Optimizing a 75-residue minibinder against a cyanobacterial anti-sigma factor antagonist

The target was an anti-sigma factor antagonist from Cyanophyceae, possibly one domain of a longer protein. Proteins of this family help switch on bacterial genes by binding the anti-sigma factors that hold sigma factors back. Structures and binding calls on this page all came from computation, and nothing was measured at the bench.

Target sequence: MPPIATNSIVKVVRPSDSLNGNKINSFLKEVSEAISTETKAVLINLQDVIFMDSSGLGAIVSAFKTVCSVGVRFAICSINDQVKMLFELTGMDQVFDIFADQDEFVSKVLLS

Starting minibinder, the first baseline: SEAEILKRFFLFFAKRAKTKAEEGGLSEEKEKYFNDGRKKLEEKEKNATTLDDYDVLIVKMLILILEVAEAIMNQ

Backbone model:
């Protein structure tokens, strides 16, 4: 497998166990800082996110706007059942590119 | 622009709130309640000028969608 995931072309942002309150601003700052002239994709890895509410989803939408406004690809991976249900209820499963995990993103986006 | 992207999300969520409230089998009273709430947010969006305005409106519309979903499940 080529070692191109999580390098200068793909930036992975992996927020902690919840995406709420104080952590929203630091998450959005990290997303903004992940973008450079070489960045082709930002992958939000939610494997550590146990629970997400409407504020957390709002943060994901804000990250999407930041990444897409500069022409960079936005993707999400490793959502649990609670986050999946939130996305389905709000229709965001129809908007976001969602992958089971980081390996699936690499195989389908970078190697295909 | 970032504002255009956020406006597209707001409109997407407003349409979803409308569809769920009207197609969810709710009483006319509950349907009107949720439609009125949505329309108030749509009115506020007409005066939105900053990215922060849109962030707040998006979260409020998401809360509305989840309240509609809860009402549908509890009927």
């Amino acid at each position: 497998m080529p070692p191109i995931a999580t390098n200068s072309i793909v930036k992975v942002v992996r927020p902690s166990d919840s995406l709420n309150g104080n952590k929203i601003n630091s998450f959005l700052k990290e997303v903004s800082e992940a973008i450079s002239t070489e960045t082709k994709a930002v992958l939000i890895n939610l494997q550590d996110v146990i629970f997400m509410d409407s504020s957390g989803l709002g943060a994901i939408v804000s990250a999407f706007k930041t990444v897409c406004s500069v022409g960079v690809r936005f993707a999400i991976c490793s959502i649990n059942d609670q986050v999946k249900m939130l996305f389905e209820l709000t229709g965001m499963d129809q908007v976001f590119d969602i992958f089971a995990d980081q390996d699936e993103f690499v195989s389908k986006v970078l190697l295909s | 622009s970032e504002a255009e992207i956020l406006k597209r999300f707001f409109l997407f969520f407003a349409k979803r709130a409308k569809t769920k409230a009207e197609e969810g089998g709710l009483s006319e009273e509950k349907e009107k309640y949720f439609n009125d709430g949505r329309k108030k947010l749509e009115e506020k969006e007409k005066n939105a000028t900053t990215l922060d305005d849109y962030d707040v409106l998006i979260v409020k519309m998401l809360i509305l969608i989840l309240e509609v979903a809860e009402a549908i499940m509890n009927q």

The site was formed by a target helix running from about Ser54 to Ser69 and a second stretch from Leu86 to Phe96. Its middle was oily, with Leu57, Val61, Phe64, Met92 and Val95. Around that lay the positive charge of Lys65, several serines, and backbone at Glu88, Leu89 and Gly91. The binder faced it with helix 1 and helix 3. In the starting model, Ile5, Phe9, Phe12 and Phe13 of helix 1 covered the oily middle, while Arg16 hydrogen-bonded to the backbone of Glu88 and Leu89. On helix 3, Leu62, Ile65 and Leu66 reached Leu57, Leu86, Leu89 and Thr90.

1. The first mutant carried two swaps, p.Phe9Met and p.Lys20Leu. The pair was evaluated for its effect on binding to the target, and the predicted call was unfavorable, so the baseline stayed. Phe9 had sat against Val61, Phe64, Met92 and Val95, while Lys20 only grazed Leu89. Neither new side chain could be placed reliably. Met is oily but lacks the flat ring of Phe, which may have mattered in this pocket; the pair alone could not show which swap was to blame.

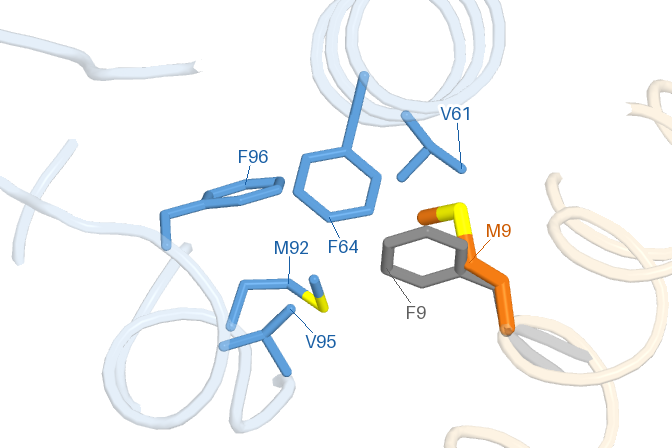
p.Phe9Met laid onto the earlier design's pose, with the old side chain in gray, the new one in orange, and target residues Val61, Phe64, Met92, Val95 and Phe96 in blue. The close-ups each come from a single predicted structure, whose polar contacts are dashed; the text follows the consensus of the predictions, so the two can differ.

2. Looked at p.Phe9Tyr next, on the same baseline. Predicted call: reduces binding. The swap was dropped. Tyr kept the aromatic ring but added a polar hydroxyl, and the old neighbors, Val61, Phe64, Met92 and Val95, offered mostly oily surface. Burying that hydroxyl without a partner was the likely cost, though the model gave no trustworthy position for Tyr9.

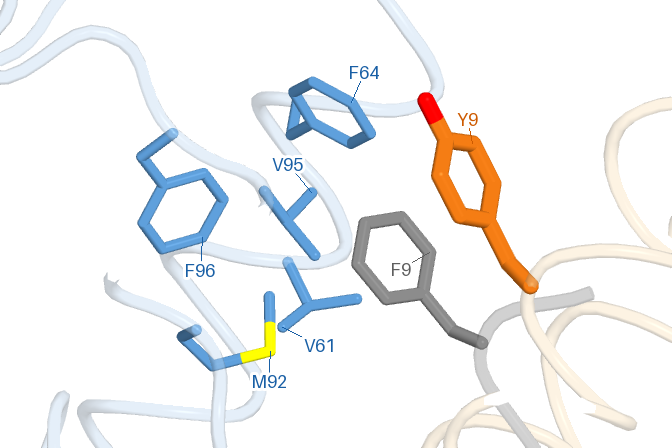
p.Phe9Tyr beside target residues Val61, Phe64, Met92, Val95 and Phe96.

3. Looking at p.Arg16His, the predicted binding verdict was unfavorable, and the baseline was kept. Arg16, on helix 1, had hydrogen-bonded to the backbone of Glu88 and Leu89 and rested against Thr90 and Gly91. His is shorter and carries less positive charge, so it probably could not replace that whole set of contacts. Its own placement remained uncertain.

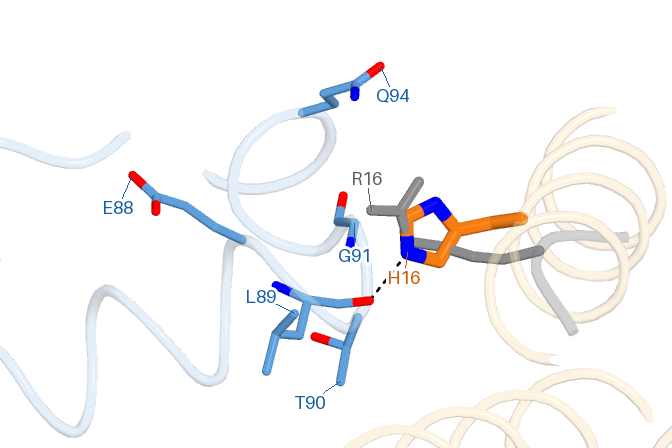
p.Arg16His near target residues Glu88, Leu89, Thr90, Gly91 and Gln94.

4. When p.Lys20Leu was introduced alone into the running best, predicted binding to the target improved by a large margin, and the mutant became the new baseline. The contact at position 20 hardly changed: Leu20, like Lys20, only brushed Leu89. Elsewhere, Glu2 gained a salt bridge with Lys65, Leu66 reached Ser54, and Ala69 reached Leu89, while Ile5 lost Cys68 and Arg16 lost Gly91. An oily side chain may suit the edge near Leu89 better than a charged one, but the local contact was too slight to explain so large a gain. The result also pointed to p.Phe9Met as the harmful half of mutant 1.

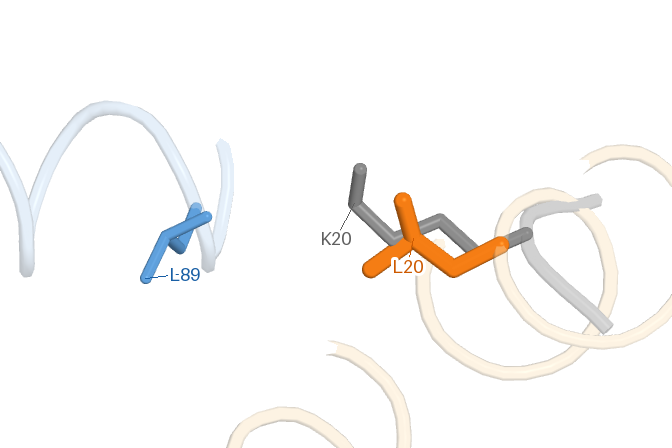
p.Lys20Leu at the edge of the interface, near target residue Leu89.

5. The swap p.Phe12Tyr was evaluated for its effect on binding to the target, and the predicted call was strongly unfavorable. The baseline did not change. Phe12 had lain against Gly91, Met92 and Val95. Tyr is nearly the same shape, so the added hydroxyl was the obvious suspect: it needs a polar partner, and with no dependable pose for Tyr12, none could be identified.

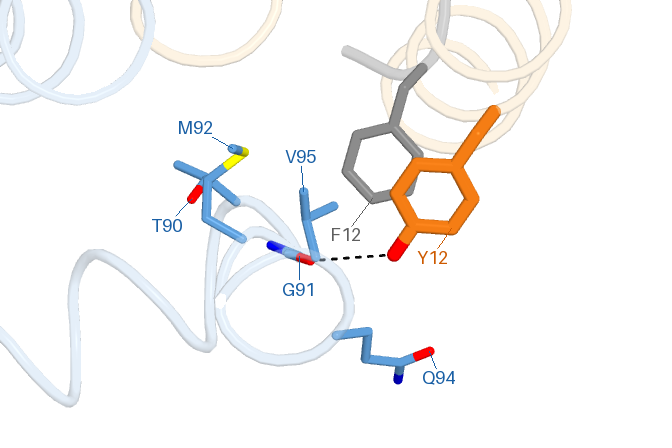
p.Phe12Tyr with target residues Thr90, Gly91, Met92, Gln94 and Val95.

6. Looked at p.Asp55Tyr, at the start of helix 3. Predicted call: greatly reduces binding. The baseline stood. In it, Asp55 made only a marginal contact with Ser62. The swap removed a negative charge and added a bulky ring, which may have crowded the site, but the model could not settle Tyr55, and the small contact lost does not account for the size of the drop.

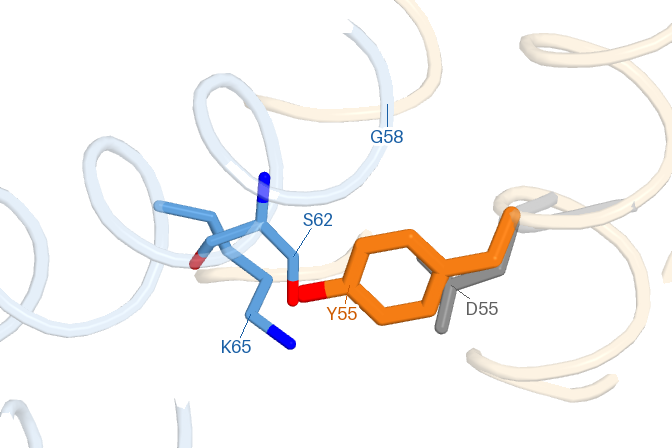
p.Asp55Tyr laid onto the earlier design's pose, near target residues Gly58, Ser62 and Lys65.

7. Looking at p.Phe9Leu, the predicted binding verdict was strongly unfavorable, and the swap was not kept. In the current baseline, Phe9 touched Phe96 as well as Val61, Phe64, Met92 and Val95. Leu is oily but smaller and has no ring, so it probably filled the pocket less well. No reliable pose was available for Leu9 to confirm this.

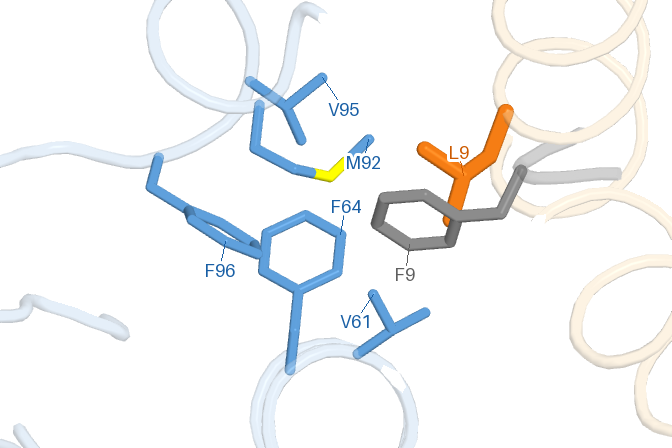
p.Phe9Leu in the pocket of target residues Val61, Phe64, Met92, Val95 and Phe96.

8. When p.Ile5Leu was introduced into the running best, predicted binding to the target declined sharply, and the baseline was retained. Ile5 had nestled against Phe64, Lys65 and Ser69. Ile and Leu are equally large and similarly oily, differing only in where they branch, so a tight fit to the shape of Ile is a possible reason. With the position of Leu5 unresolved, that stayed a guess.

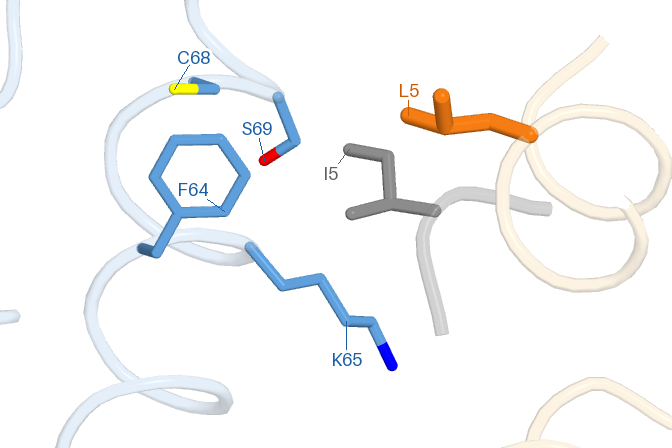
p.Ile5Leu beside target residues Phe64, Lys65, Cys68 and Ser69.

9. The swap p.Asn47Lys was evaluated for its effect on binding to the target, and the predicted call was unfavorable. It was not carried forward. Position 47 lies on helix 2, away from the interface, and neither Asn nor Lys held a lasting contact with the target. The contacts therefore give no explanation for the loss.

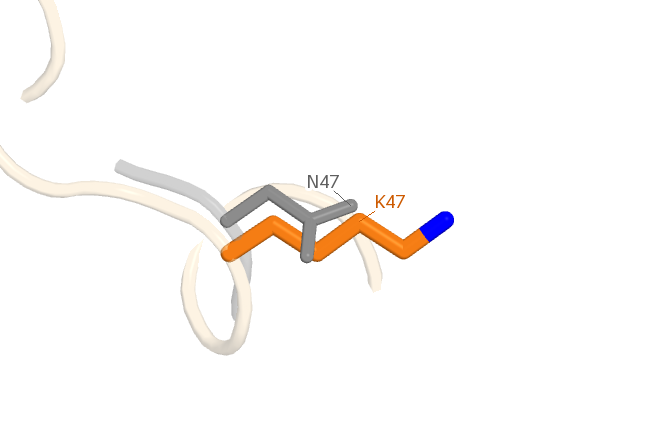
p.Asn47Lys on helix 2, with no target residue close enough to be drawn.

10. Looked at p.Ile65Tyr on helix 3. Predicted call: greatly reduces binding. The baseline remained in place. Ile65 had made a compact oily contact with Thr90. Tyr is much larger and carries a polar group, so it may simply have been too big for the space, although the model could not fix its position.

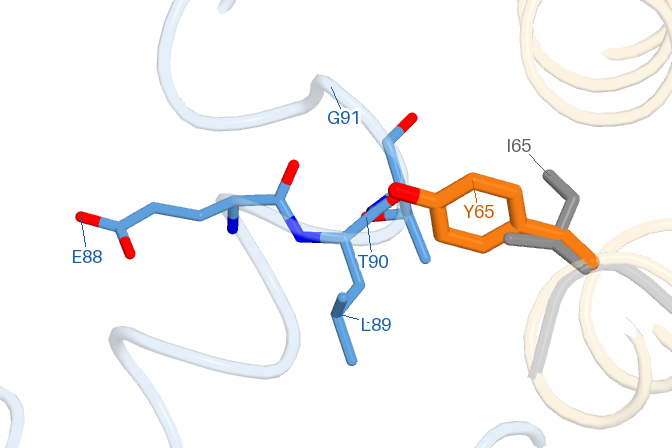
p.Ile65Tyr laid onto the earlier design's pose, near target residues Glu88, Leu89, Thr90 and Gly91.

11. Looking at p.Leu62Ala, the predicted binding verdict was strongly unfavorable, and the baseline was left as it was. Leu62 had bridged Leu57 and Thr90 from helix 3. Ala keeps only a stub of that side chain, so the likely result was a gap where oily surface had been covered. Ala62 itself was not placed with confidence.

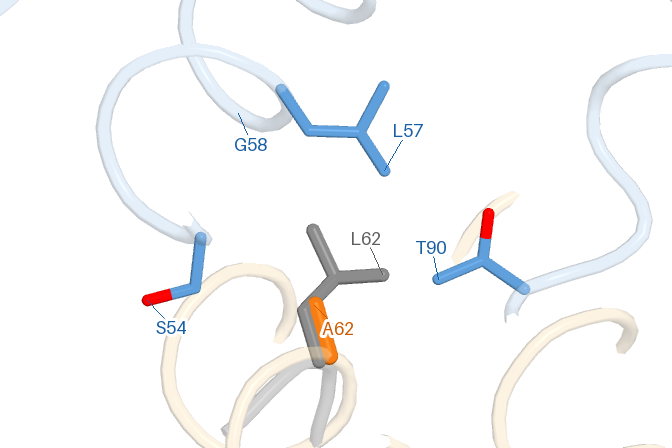
p.Leu62Ala laid onto the earlier design's pose, with target residues Ser54, Leu57, Gly58 and Thr90.

12. When p.Val56Glu was introduced into the running best, predicted binding to the target improved, and the mutant became the new baseline. Position 56 is on helix 3 but touched nothing on the target in a stable way, either as Val or as Glu. An exposed position may suit a charged residue better than an oily one, but the contacts do not explain the gain.

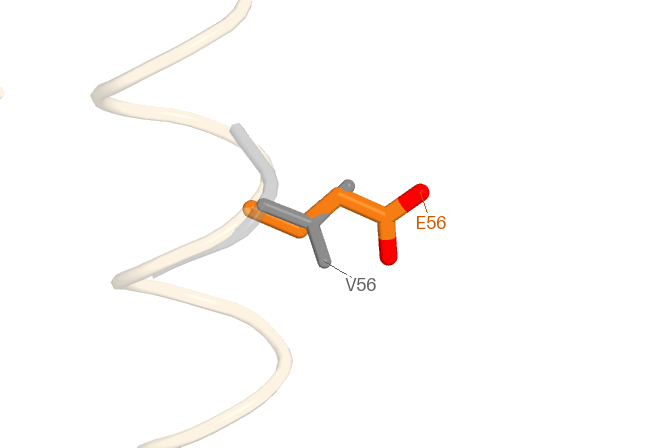
p.Val56Glu on helix 3, with no target residue close enough to be drawn.

13. This mutant combined p.Phe12Tyr, tried earlier on a different baseline, with p.Ile63Asp. The pair was evaluated for its effect on binding to the target, and the predicted call was favorable, making it the new baseline. Tyr12 kept the contacts of Phe12 with Gly91 and Val95 and added a hydrogen bond to the backbone of Gly91. Asp63 settled against Ser54, which Ile63 had scarcely met. Both changes put polar groups beside polar partners, a plausible reason for the gain. Because p.Val56Glu was now present too, the run does not show what made Tyr12 acceptable here.

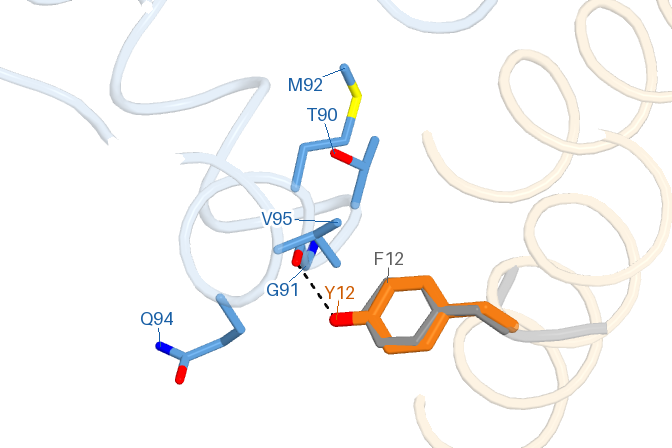
p.Phe12Tyr, one of the two swaps, with target residues Thr90, Gly91, Met92, Gln94 and Val95.

14. Looked at p.Tyr12Pro. Predicted call: greatly reduces binding. The baseline held. Pro12 had no lasting contact with the target, so the hydrogen bond to Gly91 and the cover over Val95 both went. Glu2 also lost its salt bridge with Lys65, Arg16 its bond to Glu88, and Val59 its contact with Ser55; a new salt bridge from Asp55 to Lys65 did not make up for this. Proline disrupts helices, which probably disturbed helix 1 as a whole.

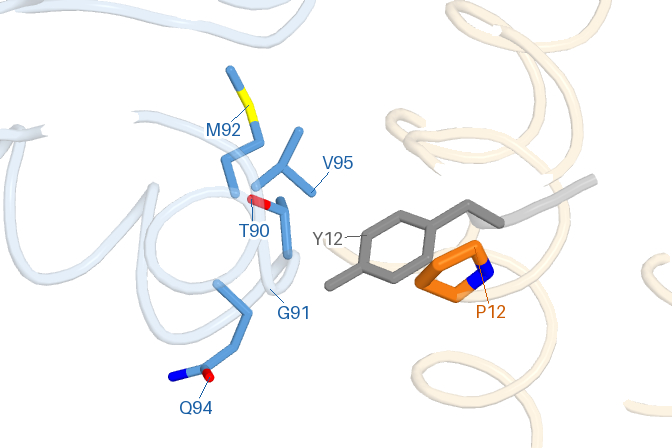
p.Tyr12Pro with target residues Thr90, Gly91, Met92, Gln94 and Val95.

15. Looking at p.Glu2Lys together with p.Ala69Val, the predicted binding verdict was strongly unfavorable, and neither swap was kept. Lys2 still lay along Lys65 and Ser69, but the salt bridge was gone and two positive charges now sat close together, a likely source of repulsion. Asp55 picked up a salt bridge with Lys65. Val69 touched Leu89 just as Ala69 had, though its share in the loss was not isolated.

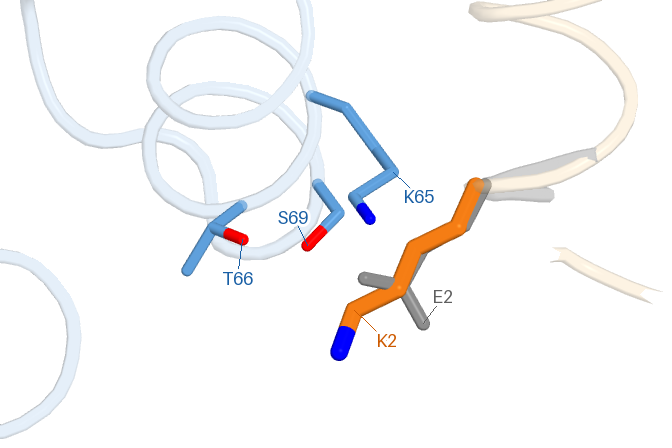
p.Glu2Lys, one of the two swaps, near target residues Lys65, Thr66 and Ser69.

16. When p.Leu62Tyr was introduced into the running best, predicted binding to the target declined sharply, and the baseline stayed. Leu62 was again in contact with Leu57 and Thr90. Where Ala had probably been too small, Tyr was probably too large and too polar. The model offered no firm pose for it.

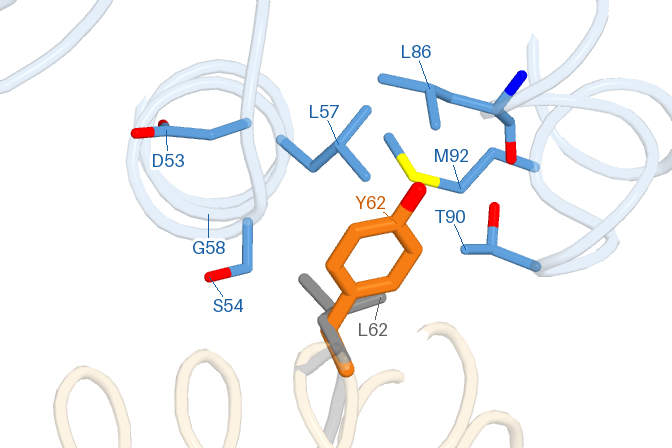
p.Leu62Tyr laid onto the earlier design's pose, with target residues Asp53, Ser54, Leu57, Gly58, Leu86, Thr90 and Met92.

17. The swaps p.Tyr12Ile and p.Leu62Val were evaluated together for their effect on binding to the target, and the predicted call was neutral, so the baseline was not replaced. Ile12 lost the hydrogen bond to Gly91 and only skimmed Thr90, Met92 and Val95. Val62 kept Leu57, gave up Thr90 and met Ser54. The Glu2 salt bridge and the Arg16 bond to Glu88 also disappeared, while Phe9 gained Met92 and Phe13 gained Leu57 and Thr90. The added oily contacts may have offset the polar losses.

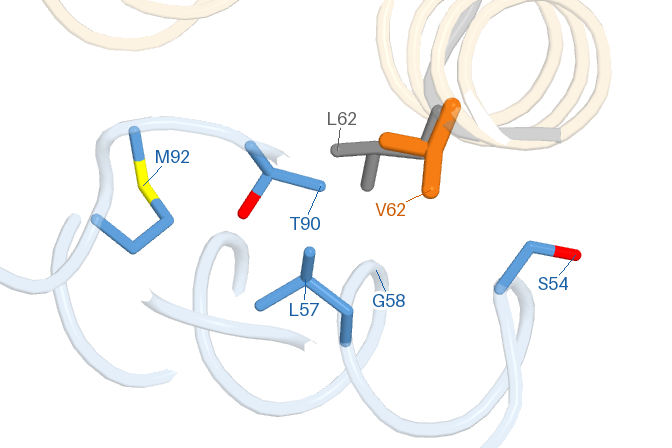
p.Leu62Val, one of the two swaps, near target residues Ser54, Leu57, Gly58, Thr90 and Met92.

18. Looked at p.Glu2Tyr. Predicted call: greatly reduces binding. The baseline was kept. Tyr2 stayed against Lys65 and Ser69 and even gained a hydrogen bond to Ser69, but it could not form the salt bridge that Glu2 made with Lys65. Loss of the negative charge is the simplest explanation, and it agrees with the result for Lys2.

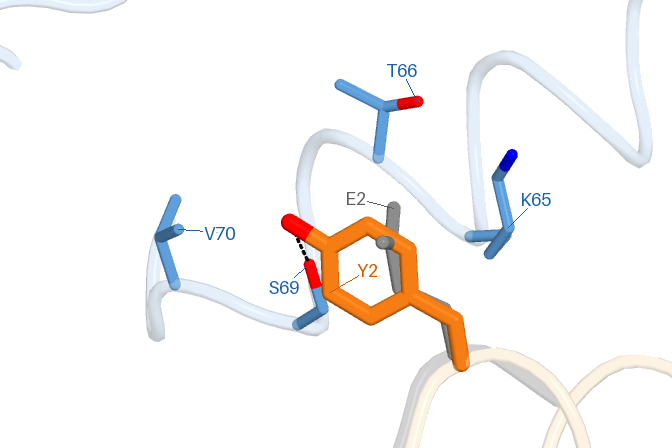
p.Glu2Tyr near target residues Lys65, Thr66, Ser69 and Val70.

The best design overall was mutant 13, which carried p.Lys20Leu, p.Val56Glu, p.Phe12Tyr and p.Ile63Asp and was predicted to bind far better than the starting minibinder. Its modelled interface was a confident one, but whether it binds in reality is unknown.

Final design: SEAEILKRFFLYFAKRAKTLAEEGGLSEEKEKYFNDGRKKLEEKEKNATTLDDYDELIVKMLDLILEVAEAIMNQ

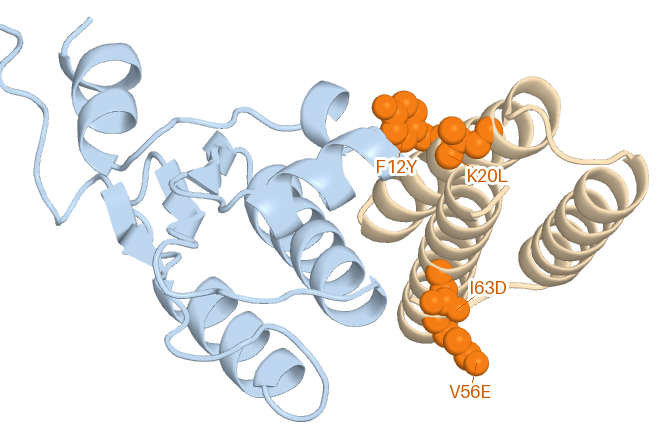
The whole final complex, with the target in pale blue, the binder in pale orange, and Tyr12, Leu20, Glu56 and Asp63 as orange spheres.

What this target wants from a binder, as far as the predictions go, is an oily core with well-placed polar contacts around it. Position 9 carried much of that core and favored Phe: Met, Tyr and Leu all scored worse against Val61, Phe64 and their neighbors. Position 5 favored Ile over Leu. On helix 3, position 62 favored a mid-sized oily side chain, since Ala and Tyr were both far worse, while Val held level only alongside a second swap. Position 65 favored Ile over the bulkier Tyr.

Around the core, the predictions favored Arg at 16, reaching the backbone of Glu88 and Leu89, and a negative charge at 2, facing Lys65. The salt bridge at 2 was not strictly required, because mutant 17 lost it and still held level. Position 12 depended on context: Tyr was poor on one baseline and part of a gain on another, where it bonded to Gly91. Ile there was neutral in combination, and Pro was far worse. Asp at 63, beside Ser54, was supported only as part of that same pair.

The things to avoid were a positive charge near Lys65, a polar group buried without a partner, proline within helix 1, and large rings at 55, 62 and 65. The gains from Leu20 and Glu56, and the loss from Lys47, are worth remembering too: positions with little or no target contact still shifted the predictions, for reasons the contacts do not reveal.